# Antibody substitutions against a DUF1801 domain-containing protein

The target is a DUF1801 domain-containing protein from Chitinophagaceae: MAKLTQEDLLNIFNELKKIISPYRKGNMHPRIDIQGKYDLWAEKEVEVEGRKMDAVYFCGLIIQSSYVGFYFMPVYARPEMKAELAPELVKCLKGKSCFHMKTADKEMMKHVKDAMKKGYDMYKKMGWY

The starting antibody Fv, numbered sequentially along each chain, is: VH: QVQLQQWGAGLLKPSETLSLTCGVYGESLIDQIWSWVRQPPGKRLEWIGEIFDFGFVKYHPSLKSRVTISLDMSKNQFSLNLTSVTAADTAVYFCARSGLSKEIGFDPWGQGTLVTVSS VL: DIQMTQSPSFVSASVGDRVTITCRASQGIDDDLAWYQQKPGKAPKLVIYANTNLASGVPSRFSGSGSGTEFTLTISSLQPEDFATYYCQHDDYYVSFGQGTKLEIK

Backbone model:
């Protein structure tokens, strides 16, 4: 109902970053780490669907005008992932891989933590980590 | 206003490789999904696969052993290669855009290219 | 794999008629459903996306509805330019199209 302020968006971004930044380990590194933009790439040469890749994108955060975009490639890459995520988080999914995040409430952040663990485990199982 | 234009050879012999290119005009390739779809004569549309700028590809399982979709960011183009064609691959081939981060459907589409594989 | 089945396969109708085309999914889907119009020799044109949203430039006589396994495209007052084949599409992990409904105007 009420428009999110830039301060609200920055708070959502920072709470999400607290959840995803601990996955910066091993081959998982950011290529962007600035206010309002953050990402994680698996910096490993792999093969995905027959295509050789120098690195595999994992997830990212970008502040937009009315939401924080949470790009989450596990939901794009595997059909079972969407069904394993909380319905409340899935309702935020727009297009193929971007959750439009408009809240940092505790329950939603818990769903993001669960998604991150599941997506990380999937990348590890696939050898993309 | 975004427009898709496609080109490539339209007549092939069995076992050859189908190769089509789609040029994107009026926007960059970033933050979008770029797809190939085909339509055999008188039949339904069949999705072939898709690609986006971070390099992930997705192919229909029935075609994935023969299909390659690629991006060329410097030319603002994407392409389709389909190896070992047979008469069953005769179709009109379309490129199309959809949204990586937004729900926009497939819009726009390229003009279509008829590819005929001789028997 | 989710299969999309359209009914009817063929409609013959007059200008001004209300036309409804149904798309049935082989299992429950969310709102990742679109409708396309295709005229002979042309590329498909987006009519409806995300089940109920009208695409840019599409007349308001077109509407989409439904949920679960059954979805409909409605043209409230058929016009001569609406002669075409209509396809539904499920766009989730994989993309699936219905077999089409050919609409002829009497």
């Amino acid at each position: 109902m009420a428009k999110l302020t830039q301060e609200d968006l920055l708070n959502i971004f920072n709470e999400l970053k607290k959840i995803i930044s601990p996955y910066r380990k091993g081959n998982m590194h950011p290529r962007i780490d600035i206010q309002g933009k953050y990402d994680l790439w698996a910096e490993k040469e792999v093969e995905v669907e027959g295509r050789k890749m120098d690195a595999v994108y994992f997830c990212g955060l970008i502040i937009q005008s009315s939401y924080v975009g949470f790009y989450f490639m596990p939901v794009y890459a595997r059909p079972e992932m969407k069904a394993e995520l909380a319905p409340e988080l899935v309702k935020c999914l727009k297009g193929k891989s971007c959750f439009h995040m408009k809240t940092a409430d505790k329950e939603m952040m818990k769903h993001v933590k669960d998604a991150m663990k599941k997506g990380y485990d999937m990348y590890k199982k696939m050898g993309w980590y | 206003q975004v427009q898709l234009q496609q080109w490539g050879a339209g007549l092939l012999k069995p076992s050859e490789t189908l190769s089509l290119t789609c040029g994107v005009y009026g926007e960059s390739l970033i933050d979008q999904i770029w797809s190939w779809v085909r339509q055999p004569p008188g039949k339904r549309l069949e999705w072939i696969g898709e690609i986006f700028d971070f390099g992930f590809v997705k192919y229909h399982p029935s075609l994935k052993s023969r299909v390659t979709i690629s991006l060329d960011m410097s030319k603002n183009q994407f392409s389709l290669n389909l190896t070992s064609v047979t008469a069953a691959d005769t179709a009109v081939y379309f490129c199309a855009r959809s949204g990586l981060s937004k729900e926009i459907g497939f819009d726009p589409w390229g003009q279509g290219t008829l590819v005929t594989v001789s028997s | 794999d989710i299969q999309m089945t359209q009914s009817p396969s063929f409609v013959s109708a007059s200008v001004g008629d209300r036309v409804t085309i149904t798309c049935r999914a082989s299992q429950g889907i969310d709102d990742d459903l679109a409708w396309y119009q295709q005229k002979p020799g042309k590329a498909p044109k987006l009519v409806i996306y995300a089940n109920t949203n009208l695409a840019s430039g599409v007349p308001s006589r077109f509407s989409g509805s439904g949920s679960g396994t059954e979805f409909t495209l409605t043209i409230s007052s058929l016009q001569p330019e609406d002669f075409a084949t209509y396809y539904c599409q499920h766009d989730d992990y994989y993309v699936s199209f219905g077999q089409g409904t050919k609409l002829e105007i009497k």

All structures and binding outcomes here are predictions, with no measured affinities behind them.

## VH K102->Y + VL D32->N

What happens when CDR-H3 takes a tyrosine and CDR-L1 gives up a negative charge?

Computed binding goes down sharply. In the starting design, VH K102 only grazes the target, while VL D32 forms a salt bridge with target K82. Asparagine cannot supply that charge, which may matter, but the mutant cannot be placed reliably and neither substitution can be singled out. The starting design remains the template, the best design so far.

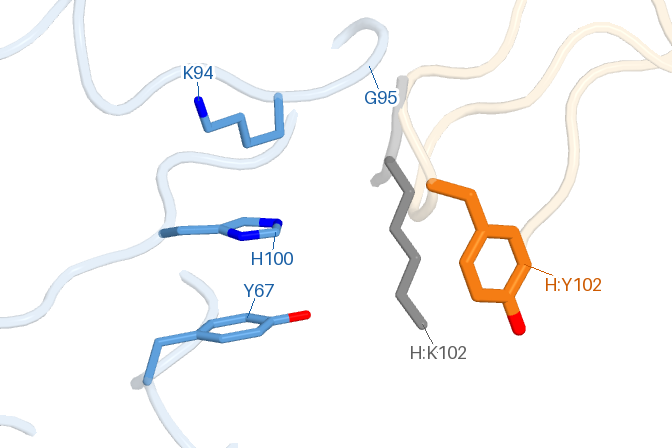
VH K102->Y is shown with the mutant laid onto the template's pose near target Y67, K94, G95 and H100, with the old side chain gray, the new one orange and target residues blue. These views use one predicted model apiece and draw its polar contacts as dashes; the description keeps to bonds found in a majority of the models.

## VH S101->G + VL Y93->W

How does the antibody fare with a smaller residue in CDR-H3 and a larger ring in CDR-L3?

Predicted affinity falls steeply. In the template, VH S101 nestles against target Y71 and C98, and VL Y93 lies along target A77, R78 and P79, hydrogen-bonding to the A77 backbone. Glycine removes a side chain and tryptophan lacks tyrosine's hydroxyl, but the mutant's position is too uncertain to show which matters.

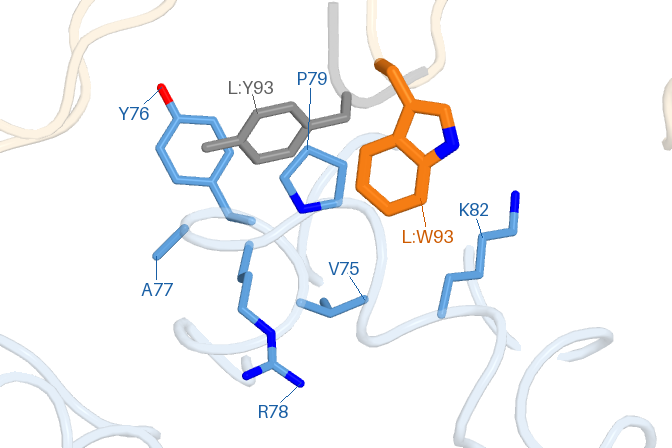
VL Y93->W is shown beside target V75 through P79 and K82.

## VL D30->F + VL Y93->R

What follows from putting phenylalanine in CDR-L1 and arginine in CDR-L3?

The pair is predicted to be beneficial. VL F30 trades aspartate's salt bridge with target K82 for packing against K82 and A83, plausibly using the lysine's hydrocarbon stem. VL R93 makes only faint contact where tyrosine was well seated. Elsewhere, VH G99 gains a backbone hydrogen bond to target K96. The credit cannot be divided, and both substitutions enter the template.

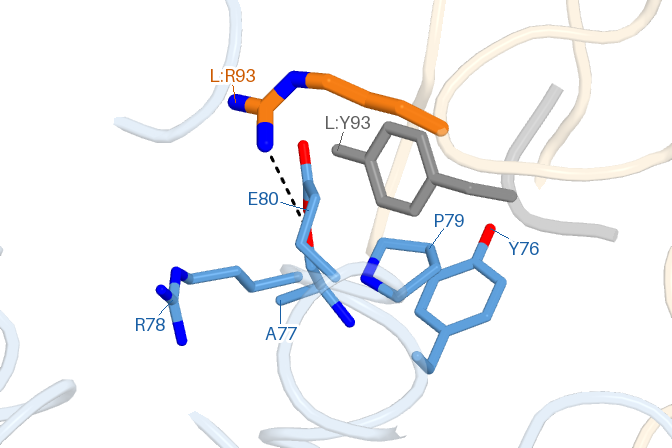
VL Y93->R is shown beside target Y76 through E80.

## VH F56->T + VH L100->V

Can smaller, branched side chains serve in CDR-H2 and CDR-H3?

Predicted affinity decreases greatly. The VH F56 ring rests against target V56, Y76 and W128, whereas threonine hardly reaches the surface, probably leaving this hydrophobic patch unfilled. VH V100 keeps leucine's backbone hydrogen bonds to target K96 and S97, but the neighboring VH G99 bond disappears. Either substitution could contribute.

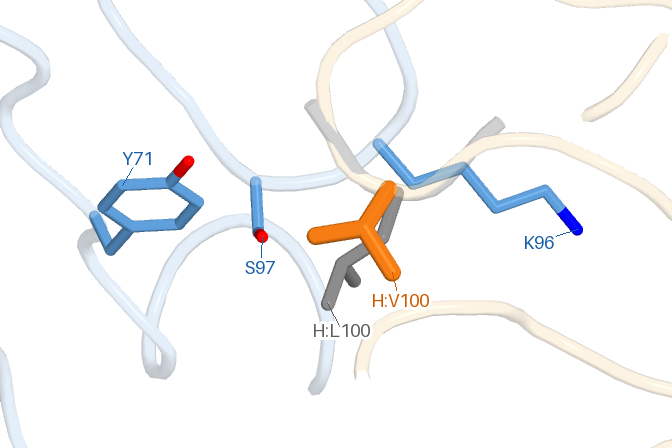
VH L100->V is shown with target Y71, K96 and S97.

## VH F54->K + VH K102->E

What is the effect of adding a positive charge to CDR-H2 and reversing one in CDR-H3?

Computed binding goes up. VH K54 lies against target W41 and Y57 as phenylalanine did, and lysine's long chain and charge can both suit aromatic faces. VH E102 adds a hydrogen bond to target Y67 and may be more comfortable than lysine near target K94. Their separate effects are unknown, and both are carried forward.

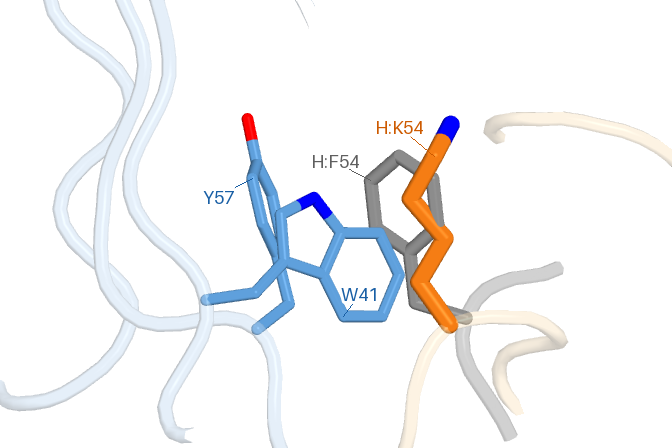
VH F54->K is shown with target W41 and Y57.

## VH G99->S

Does a small side chain at this CDR-H3 glycine make a difference?

It is predicted to be neutral. Serine keeps the hydrogen bond to target K96, which runs between backbones and needs no particular side chain. Neighboring residues pack somewhat more against the target, without a net gain, so the template keeps glycine.

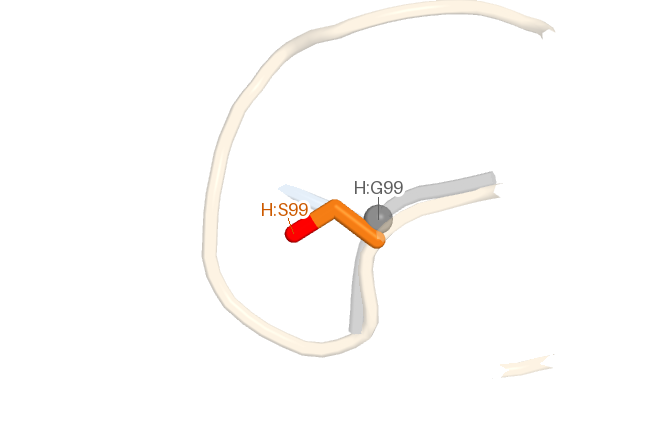
VH G99->S is shown, with no target residue close enough to be drawn.

## VH E103->L + VL F30->S

What if CDR-H3 becomes more hydrophobic while CDR-L1 loses its ring?

Predicted affinity holds steady. VH L103 settles against target G95, which glutamate only brushed. VL S30 gives up the packing against target K82, and VH E102 loses its bond to target Y67. These changes may cancel, or each may matter little. Neither substitution is kept.

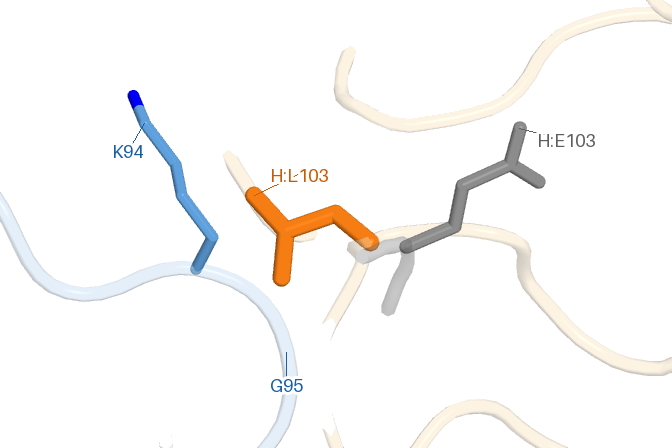
VH E103->L is shown with target K94 and G95.

## VH K54->F + VH S101->G

How does restoring the CDR-H2 phenylalanine combine with glycine in CDR-H3?

The combination is predicted to be strongly deleterious. VH F54 contacts target W41 and Y57, just as lysine does. VH G101 retains the backbone hydrogen bond to target H100 but loses serine's packing against Y71 and C98, and VH G99 lets go of target K96. A looser CDR-H3 is one possible cause, though the reversion may also cost something.

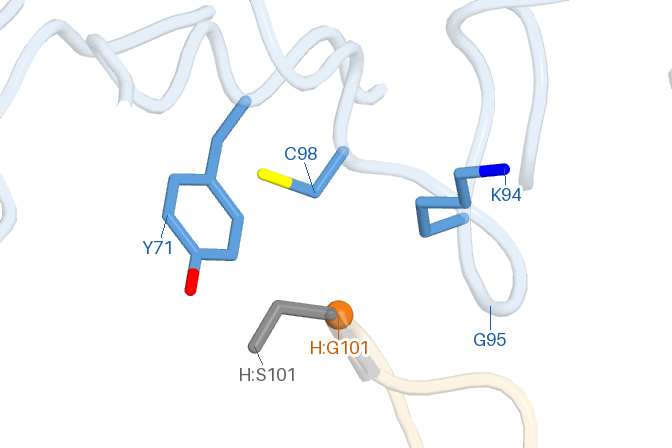
VH S101->G is shown with target Y71, K94, G95 and C98.

## VH F52->D

What does exchanging this CDR-H2 ring for a short acid do?

Predicted affinity rises. VH F52 lies against target Y57 and M73, while aspartate only skims M73 and Y76, and the salt bridge from VH E50 to target K96 is lost. Meanwhile, VH D31 regains its hydrogen bond and packing with target Y71, and VH F56 reaches target V48. The local contacts do not explain the gain, but removing the ring may let other residues settle better. VH D52 joins the template.

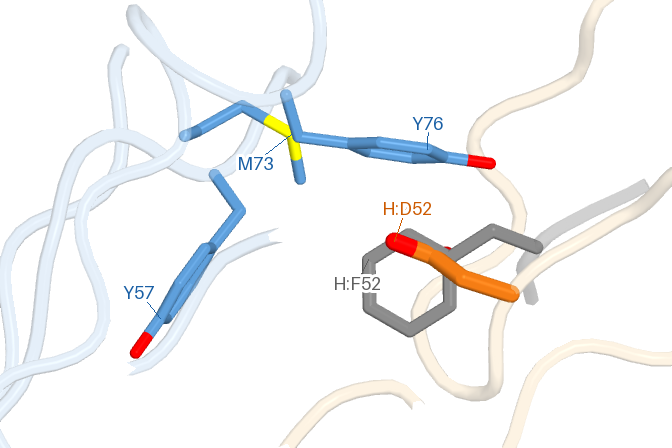
VH F52->D is shown with target Y57, M73 and Y76.

## VH E102->Q

What happens when this CDR-H3 glutamate keeps its shape but loses its charge?

Computed binding is essentially unchanged. Glutamine hydrogen-bonds to target Y67, which glutamate now touches only lightly. Neither that bond nor the negative charge appears decisive, and VH E102 stays.

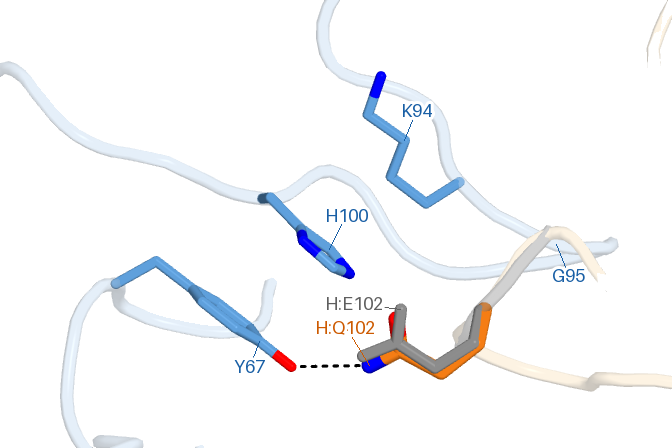
VH E102->Q is shown with target Y67, K94, G95 and H100.

## VH E50->A + VH F56->Y

How does CDR-H2 respond to trimming an acid and adding a hydroxyl to its ring?

The pair is predicted to be neutral. VH Y56 covers the same patch as phenylalanine: target V48, V56, M73, Y76, A77 and W128. Alanine loses the VH E50 hydrogen bond to target Y76, while VL D32 gains a salt bridge with target K96 that may compensate. The template is unchanged.

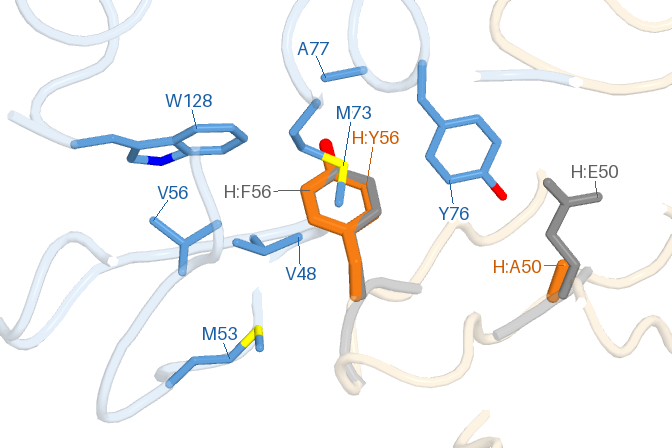
VH F56->Y and VH E50->A are shown with target V48, M53, V56, M73, Y76, A77 and W128.

## VH E103->D + VL F30->D

What comes of shortening a CDR-H3 acid and returning aspartate to CDR-L1?

Predicted affinity stays level. VH D103 keeps the contact with target K94 and adds a hydrogen bond to the G95 backbone. VL D30 again forms a salt bridge with target K82 in place of ring packing, suggesting that this lysine accepts either partner. Neither substitution is adopted.

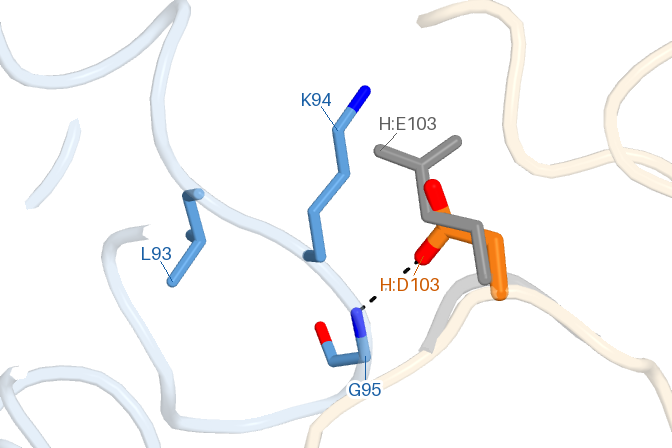
VH E103->D is shown with target L93, K94 and G95.

## VH L100->V + VH S101->E

How do valine and glutamate fare side by side in CDR-H3?

Computed binding goes down by a wide margin. VH V100 preserves the backbone pairing, and VH E101 adds hydrogen bonds to target Q64, Y67 and Y71. However, VH D31 loses its hold on target Y71, and VH Y59 its bond to target E49. Burying a charge could cost more than the new bonds return. Valine is also suspect, since both mutants carrying it fare badly, though it is never tested alone.

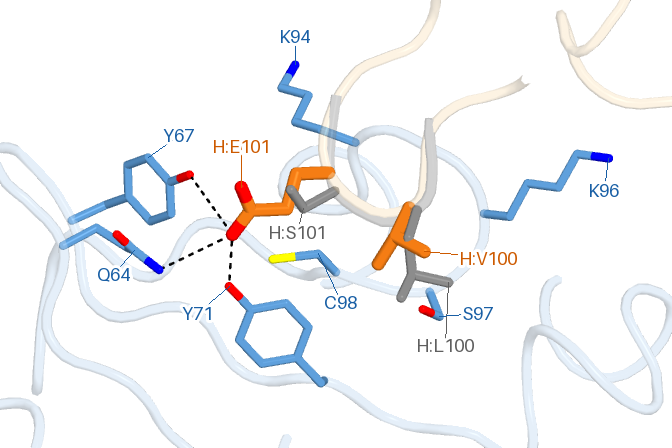
VH S101->E and VH L100->V are shown with target Q64, Y67, Y71, K94, K96, S97 and C98.

## VH D52->I + VH S101->G

What happens when isoleucine in CDR-H2 accompanies glycine in CDR-H3?

Predicted affinity is about the same. VH G101 again loses the packing against target Y71 and C98. VH I52 makes closer contact with target Y76 than aspartate does, and VH K54 gains a backbone hydrogen bond to target Y57. These gains may offset the loss, or glycine's cost may depend on its surroundings. The template stands.

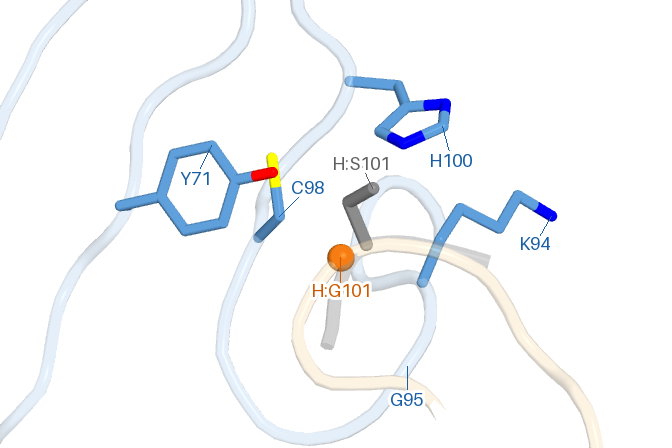
VH S101->G is shown with target Y71, K94, G95, C98 and H100.

## VH V57->S + VH E102->N

What do small polar residues do at these CDR-H2 and CDR-H3 positions?

Predicted affinity decreases. Serine gives up the packing of VH V57 against target E49, and nearby VH Y59 loses both its packing and its hydrogen bond there. VH N102 stays as peripheral as glutamate. The weakened hold on target E49 is the likelier cause, although the substitutions are not separated.

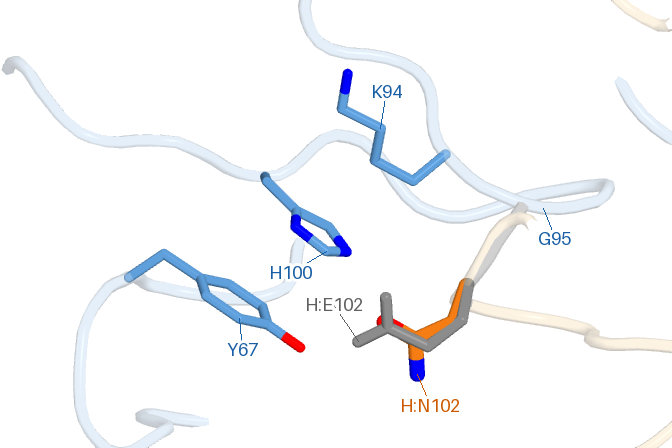
VH E102->N is shown with target Y67, K94, G95 and H100.

## The resulting design

The best design carries VH F52->D + VH F54->K + VH K102->E + VL D30->F + VL Y93->R. Its predicted affinity is far above that of the starting design, and its interface is modelled with confidence.

Its sequences are: VH: QVQLQQWGAGLLKPSETLSLTCGVYGESLIDQIWSWVRQPPGKRLEWIGEIDDKGFVKYHPSLKSRVTISLDMSKNQFSLNLTSVTAADTAVYFCARSGLSEEIGFDPWGQGTLVTVSS VL: DIQMTQSPSFVSASVGDRVTITCRASQGIFDDLAWYQQKPGKAPKLVIYANTNLASGVPSRFSGSGSGTEFTLTISSLQPEDFATYYCQHDDRYVSFGQGTKLEIK

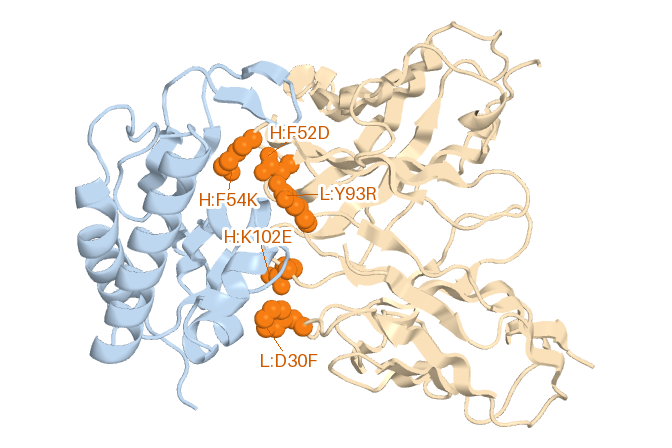
The whole final complex is shown with the target pale blue, the antibody pale orange and side chains that differ from the start as orange spheres.

## What this target wants from a binder

In CDR-H2, the predictions favor an aromatic ring at VH 56, phenylalanine or tyrosine, over the hydrophobic patch around target M73, Y76 and W128. They also favor lysine at VH 54 against target W41 and Y57, and valine at VH 57 against target E49. At VH 52, aspartate is preferred to phenylalanine.

In CDR-H3, VH 99 to 101 bond through their backbone to target K96, S97 and H100. Leucine at VH 100 and a small serine at VH 101 are the best-supported choices. VH 102 accepts glutamate or glutamine, and VH 103 appears permissive.

On the light chain, the favored design keeps VL D32 and VL D91 paired with target K82 and K96, respectively. VL 30 seems tolerant, and VL R93 is retained without a clear explanation from its contacts.

The predictions caution against shrinking VH 56 or VH 57, placing valine at VH 100 or glutamate at VH 101, and neutralizing VL D32, although each warning comes from paired substitutions. Extra hydrogen bonds alone do not ensure better computed binding.